Designing a nanobody against a YlxR family protein

The target is a YlxR family protein from a Chloroflexota bacterium: MVLGGARGGPPRKHPVRSCVACRTARDKRELVRIVRTPDRRVVIDPTGRVAGRGAYLCADGSCWKVALQKGTITRALSTQLPPELVEHLNAGPVAREQGLGD

The starting nanobody, numbered sequentially along its chain, is: DVQLVESGGGLVHPGGSLRLSCAASGRTFSTIAMGWFRQAPGKDREFVAAILLASGRTYYADSVQGRFTISRDNDKNSVYLQMNSLKPEDTAVYYCAASTSAYDLKYEPSYLYWGRGTQVTVSS

Backbone model:
């Protein structure tokens, strides 16, 4: 009996997506979703509920500059990014406890 | 997944000043803009000010232009609202809010995350 017992417990079933820059497959919770909405706006979607075409990036910011330099986000969404989003991604994730992380 | 905590409210006489602070924590990497809204008793919540965190570009409601200044300190994940020349009509609960986009920053539904608010009372 292969499935009725304690055979490793049930596997986790988490949505997995790939970062558009490094192509690593990760749990969605480790990624940030960027969405082109039907009215052609480009927003960050932390809820997963924003309608539109999505692209994912590693949430830790490690791939953000590469994604901008190689144009992977613009290619995935078939649109130019607004300057404010480009500025945000170039700045990288602000250290949430930078004042505390010393 | 972003928590916002306001502070700095209180009672002040007309013509006085207060400085509000809002500290953000959690998954703040998704936050492109932060702002302040206020709600007086019996009124709808209204826009006060907003700032783009990367560039520092600011937006103000007409009623506070020239008297209020929004600023940010990205190292502390915080924004501030300096309120000068306070009037009784500025009395309200002030809410910090955060948006994951740069669009329509004077529009309340653009903001996904909200603090609990801090009371500001301008009275003699």
């Amino acid at each position: 009996m292969v499935l009725g017992g304690a055979r490793g417990g049930p596997p986790r079933k988490h949505p997995v997506r790939s970062c558009v820059a490094c192509r690593t497959a990760r749990d969605k919770r480790e990624l940030v979703r960027i969405v082109r909405t039907p009215d052609r706006r480009v927003v960050i979607d932390p809820t997963g509920r924003v309608a539109g075409r999505g692209a994912y990036l590693c949430a830790d910011g490690s791939c953000w500059k590469v994604a901008l330099q190689k144009g992977t986000i613009t290619r995935a969404l078939s649109t130019q990014l607004p300057p404010e989003l480009v500025e945000h991604l170039n700045a990288g994730p602000v250290a949430r406890e930078q004042g505390l992380g010393d | 997944d972003v928590q916002l905590v306001e502070s700095g409210g209180g009672l002040v006489h007309p013509g006085g000043s207060l400085r509000l602070s809002c500290a953000a924590s959690g998954r703040t990497f998704s936050t492109i803009a932060m702002g302040w809204f206020r709600q007086a008793p019996g009124k709808d919540r209204e826009f006060v000010a907003a700032i783009l965190l990367a560039s520092g570009r600011t937006y103000y409601a007409d009623s506070v232009q020239g008297r209020f200044t929004i600023s940010r300190d990205n190292d502390k994940n915080s924004v501030y609202l300096q309120m000068n020349s306070l009037k009784p009509e500025d009395t309200a609960v002030y809410y910090c809010a955060a948006s994951t986009s740069a669009y329509d920053l004077k529009y309340e539904p653009s903001y996904l995350y909200w603090g609990r608010g801090t009371q500001v009372t301008v009275s003699s």

Nothing here is measured experimentally; all structures and effects on binding are computed predictions.

1. What do R27W in CDR1 and R57H in CDR2 do to the starting nanobody? They are expected to reduce affinity. Binder R27 hydrogen-bonds to the backbone of target R29, whereas tryptophan rests against target A59. Binder R57 forms a salt bridge with target E84, which the shorter, mostly neutral histidine does not replace. Either loss could matter, and the starting design remains the baseline.

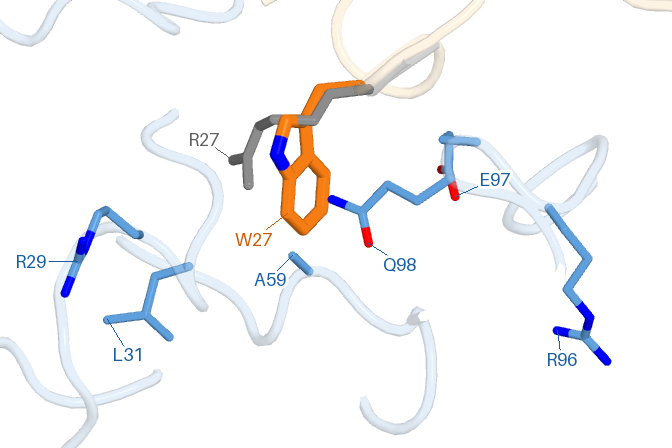
R27W is shown with the old side chain in gray, the new one in orange, and target residues including R29, L31 and A59 in blue. These views use one predicted model apiece and draw its polar contacts as dashes; only those that persist from model to model count as bonds in the text.

2. How does a candidate with A102P and L105F, both in CDR3, compare? Predicted binding is improved, making this the new baseline. Binder A102 touches only target E84, but in a shifted pose proline nestles among target V42, V43, P82, E84 and L85. Binder F105 also reaches target E84, where leucine had no lasting contact, while binder S101 eases away from target V43. The compact proline ring plausibly suits this largely nonpolar patch, although the two mutations share the credit.

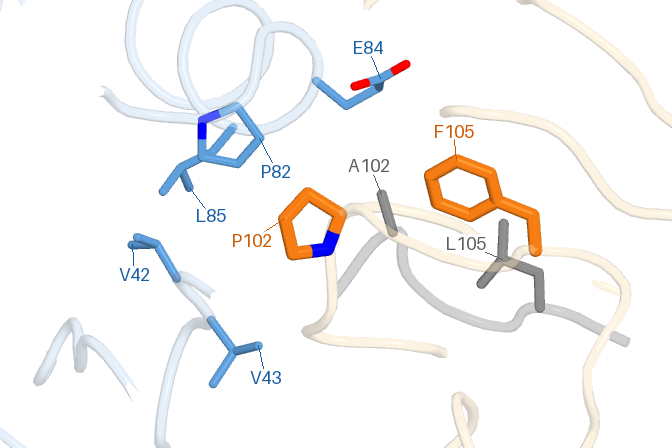
A102P and L105F appear with target V42, V43, P82, E84 and L85.

3. What follows from F29S and T31I in CDR1, together with F105V? The combination is computed to be strongly unfavorable. Binder S29 keeps the backbone hydrogen bond to target H88 but loses the ring's contacts with target V32, A59 and P93. Binder position 31 only grazes target H88 either way, and valine at 105 lets go of target E84. The pose moves, and binder P102 loses target V42 and L85. Removing two aromatic rings is the likely cost.

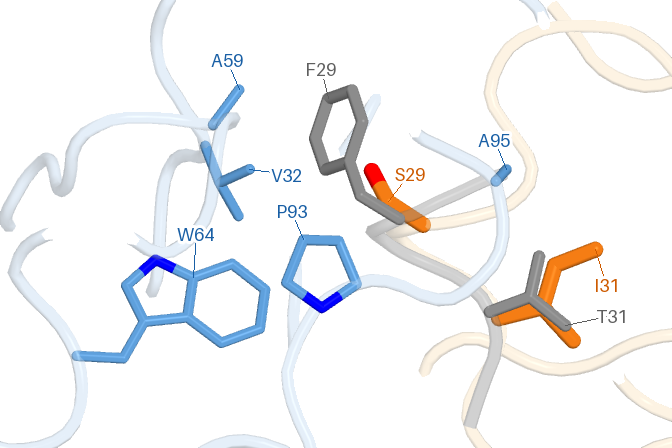
F29S and T31I are drawn with target V32, A59, W64 and P93.

4. Where do G26Y, L53F and Y113A, one in each CDR, leave the design? Predicted binding is greatly reduced. Binder position 26 makes no lasting contact before or after. Phenylalanine at 53 gives up leucine's contact with target V94, and alanine at 113 gives up tyrosine's contact with target P46. The nanobody also repositions, losing the hydrogen bonds from its R27 to the backbone of target R29 and L31, so the damage appears widely spread.

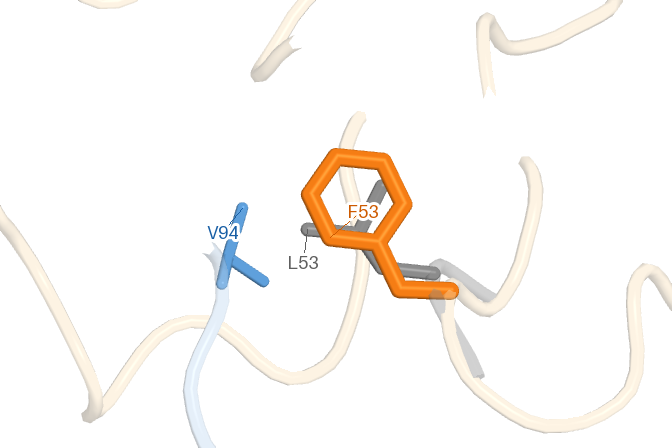
L53F is shown beside target V94.

5. What happens when neighboring CDR3 residues take the mutations S101I and P102M? They are expected to reduce affinity sharply, and no reliable bound arrangement emerges. In the baseline, binder S101 only brushes target V43, while binder P102 fits closely against the patch around target V42 and L85. A long, flexible methionine may spoil that fit or the loop's shape, but there are no new contacts to confirm this.

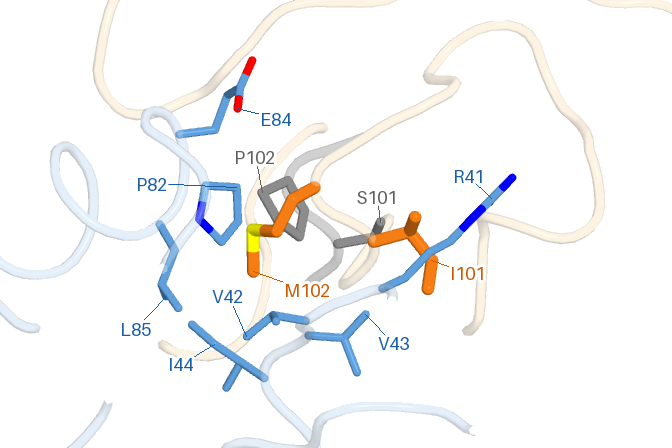
P102M and S101I appear with target residues including V42, V43, P82 and L85.

6. How does the baseline respond to S55Y in CDR2 with P102L and L112Y in CDR3? This candidate is computed to be highly unfavorable and cannot be placed on the target with confidence. Beforehand, binder S55 skims target E87 and binder L112 lies against target P46. All three side chains grow, so crowding is possible. Leucine keeps position 102 nonpolar, which hints that shape matters there too, though its effect is not isolated.

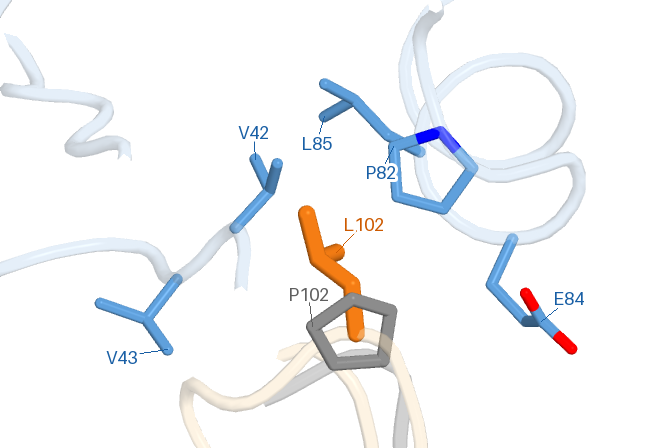
P102L is drawn among target V42, V43, P82, E84 and L85.

7. What is the effect of combining F29P, P102Q and D104Y? Predicted binding falls steeply, with no dependable model of the complex. The mutations replace two well-seated nonpolar side chains, binder F29 and P102, and remove the charge that pairs D104 in CDR3 with target R41. Proline may also distort CDR1. Their separate contributions cannot be told apart.

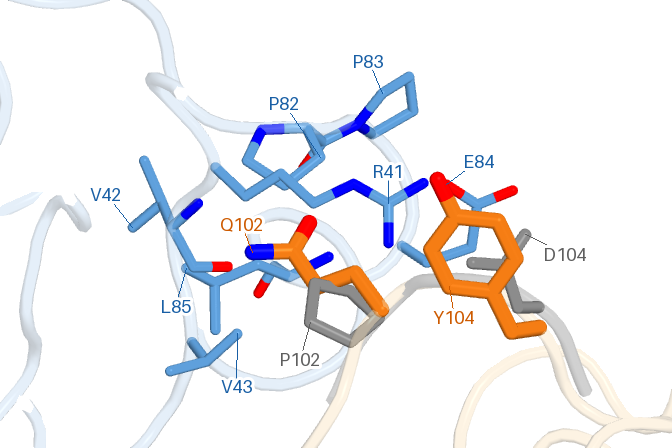
D104Y and P102Q are laid onto the baseline pose near target R41, V43, P82 and E84.

8. How do F29D, L52D and F105Y fare together? A large reduction in affinity is expected, and the binding geometry is uncertain. Aspartate at binder 29 would bring charge to the nonpolar target residues V32, A59 and P93. Another at 52 in CDR2, where leucine lightly touches target E84, could repel that glutamate. Tyrosine adds a hydroxyl to the binder ring that lies on the same glutamate. These readings rest on the baseline's contacts alone.

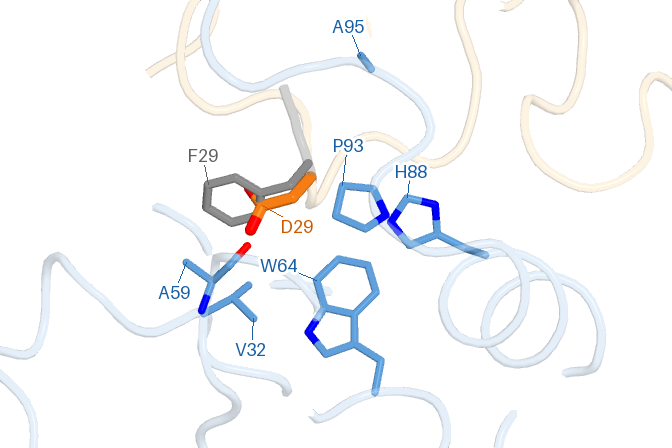
F29D is overlaid on the baseline pose with target V32, A59, W64, H88 and P93.

9. What comes of S30V, L52V and Y107K, spread across the three CDRs? They are expected to enhance affinity, and all three enter the baseline. Binder S30 only grazes target I44 and H88, whereas valine settles against target I44 and P46, a sensible match of nonpolar surfaces. Binder V52 makes firmer contact with target E84 than leucine did. Position 107 has no lasting contact in either form, so the valines offer the more visible explanation, though neither is tested alone.

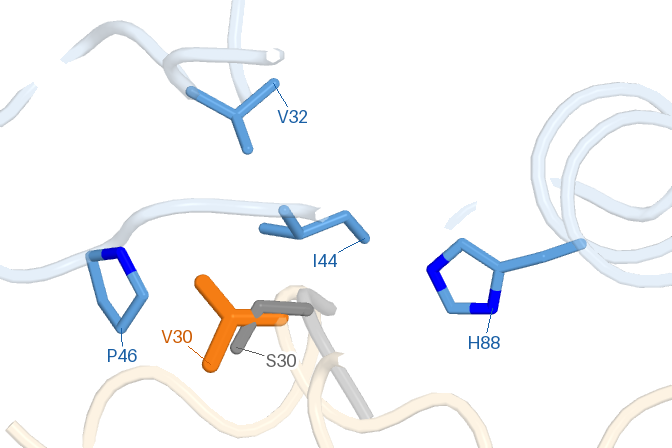
S30V appears with target V32, I44, P46 and H88.

10. What do the CDR3 mutations P102K and Y113F bring? They are computed to be very unfavorable, leaving no trustworthy pose. Y113F merely removes a hydroxyl from the binder ring that contacts target P46. P102K puts a long, charged side chain where proline fits a mostly nonpolar patch, and it seems the likelier cause even with target E84 nearby.

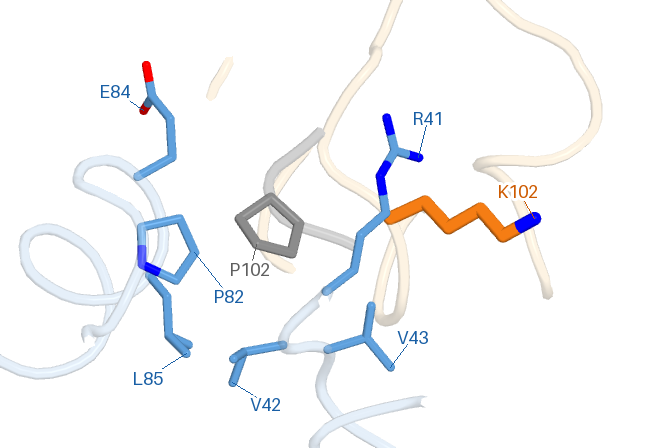
P102K is superimposed on the baseline pose among target V42, V43, P82, E84 and L85.

11. How does a candidate carrying V30S, T31V and F105L perform? Its predicted binding is reduced. Back as serine, binder 30 only skims target I44 and P46, and back as leucine, binder 105 loses target E84. Binder 31 stays in marginal contact with target H88. Elsewhere, binder I32 loses target H88, binder P102 loses target V42, and binder R57 loses its salt bridge. The result is consistent with V30 and F105 helping to seat the loops.

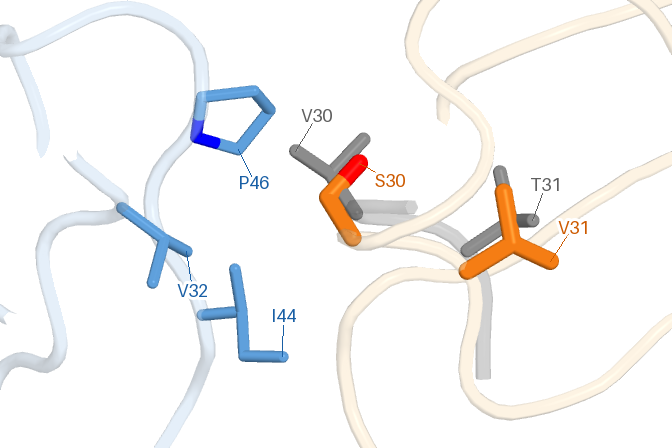
V30S and T31V are shown with target V32, I44 and P46.

12. What results from I32T, R57I and P102D? Affinity is expected to drop greatly, and the nanobody finds no convincing placement. In the baseline, I32 in CDR1 lies against target I44 and H88, and binder R57 pairs with target E84. The mutations shrink the first side chain, neutralize the second, and would set an aspartate close to target E84. Lost packing and charge repulsion may both contribute.

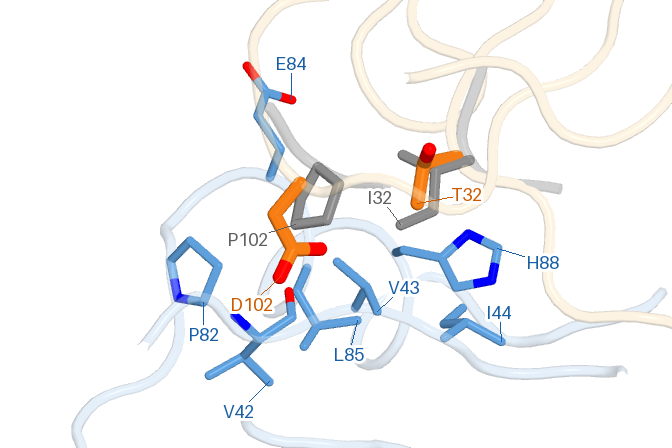
P102D and I32T are laid onto the baseline pose with target V42, I44, E84, L85 and H88.

13. Do F29T, L53Y and T100L alter predicted binding? Yes, the set is computed to be unfavorable. Binder T29 gains a hydrogen bond to the backbone of target A59 but gives up the aromatic packing. In CDR3, L100 still touches target I44 and P46, yet the hydrogen bonds that T100 makes to the I44 backbone disappear. Binder 53 has no lasting contact either way. Binder V30 trades target P46 for V32, and binder P102 loses target V42. The new contacts apparently fail to repay the losses.

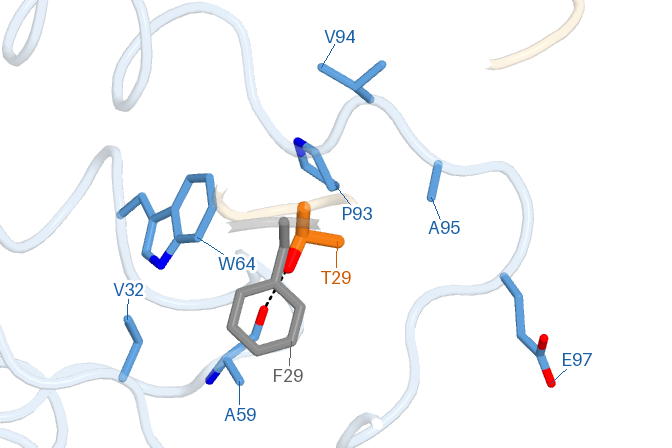
F29T is drawn with target V32, A59, W64 and P93.

14. What about T31I, L53R and K106G, one per CDR? Predicted binding is improved, and this candidate becomes the baseline. Binder R53 lies against target V94, where leucine had no lasting contact in the preceding baseline, perhaps using the nonpolar stretch of its long side chain. Binder I31 still only brushes target H88, and position 106 stays unengaged. The V94 contact is the visible gain, but indirect effects of the other mutations remain possible.

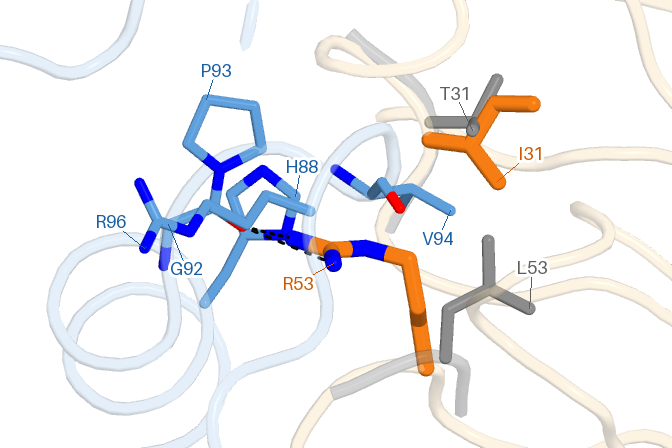
L53R and T31I appear with target H88, P93, V94 and R96.

15. How does the design respond to F29V, T100G and P102N? These mutations are expected to reduce affinity severely. Binder V29 retains target W64 and the backbone bond to H88 but loses target V32, A59 and P93. Binder G100 no longer hydrogen-bonds to target I44, and binder N102 leaves proline's patch to graze target R41. As the pose changes, binder V52 and R57 release target E84, and binder Y103 exchanges target R41 for E84. Several anchors seem to weaken at once.

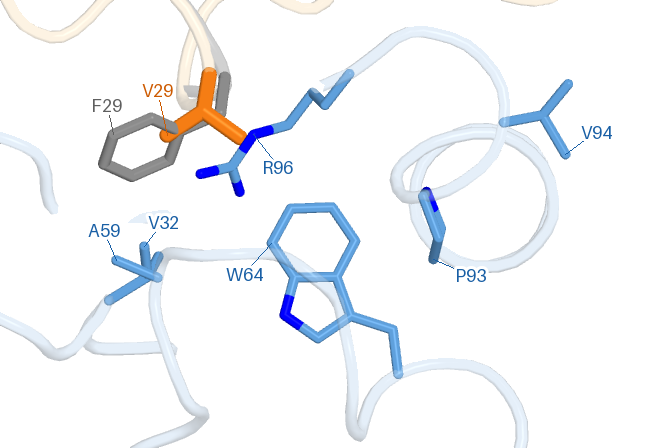
F29V is shown with target V32, A59, W64 and P93.

16. What is the outcome of F29Y, Y59Q and D104K? Predicted binding is essentially unchanged, so the baseline stays. Binder Y29 preserves most of the ring's contacts, exchanging target W64 for R96. In CDR2, Q59 drops a faint contact with target E84. Binder K104 replaces the salt bridge with a like charge near target R41, and binder R27 moves its hydrogen bonding from the backbone of target R29 and L31 to that of P46. Either the salt bridge matters little or other changes offset its loss.

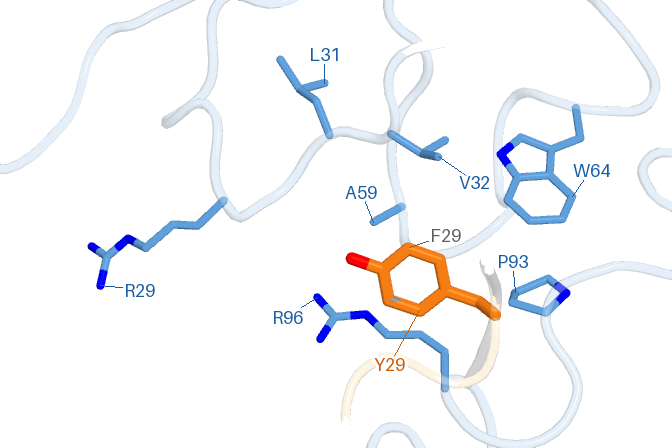
F29Y appears among target V32, A59, W64, P93 and R96.

17. What do S101A, Y103S and D104E do within CDR3? They are computed to be unfavorable. Binder Y103 spreads over target R41, V42, V43 and P82 and hydrogen-bonds to the V42 backbone, and serine keeps none of this. Binder E104 fails to hold the salt bridge despite its charge, position 101 still just skims target V43, and binder V52 loses target E84. Since candidate 16 tolerates losing that bridge, the missing tyrosine is the likelier cause.

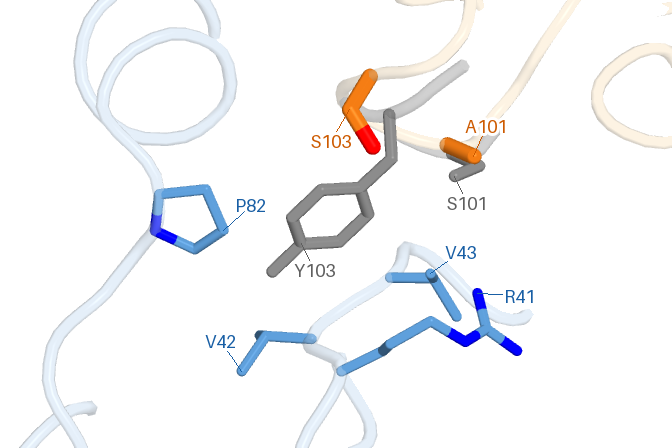
Y103S and S101A are drawn with target R41, V42, V43 and P82.

The best design overall is candidate 14, whose predicted binding is greatly improved over the start. It carries S30V, T31I, L52V, L53R, A102P, L105F, K106G and Y107K, and its interface is modelled with confidence.

Its sequence is: DVQLVESGGGLVHPGGSLRLSCAASGRTFVIIAMGWFRQAPGKDREFVAAIVRASGRTYYADSVQGRFTISRDNDKNSVYLQMNSLKPEDTAVYYCAASTSPYDFGKEPSYLYWGRGTQVTVSS

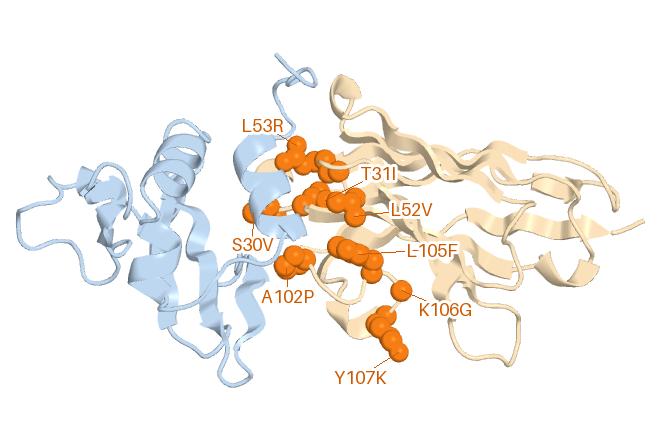
The whole final complex shows the target in pale blue and the binder in pale orange, with side chains that differ from the start as orange spheres.

Against this target, the predictions favor a CDR3 that fits closely along the target strand from R41 to I44. That means threonine at binder 100 for hydrogen bonds to the target backbone, compact proline at 102, and tyrosine at 103 for broad packing. In CDR1 they favor an aromatic ring at 29, phenylalanine or possibly tyrosine, against target V32, A59 and P93. Binder V30, I32, L112 and Y113 supply nonpolar surface around target I44 and P46.

Around target E84, the favored binder offers a positive charge from R57, a hydrogen bond from S55, and packing from V52 and F105, while its R53 reaches target V94. The salt bridge from binder D104 to target R41 looks more negotiable.

The predictions argue against small or charged residues at binder 29, longer or polar replacements for P102, removal of the rings at 103 and 105, and acidic side chains facing target E84. Because every candidate combines mutations, each of these preferences is an inference from the modelled contacts and outcomes.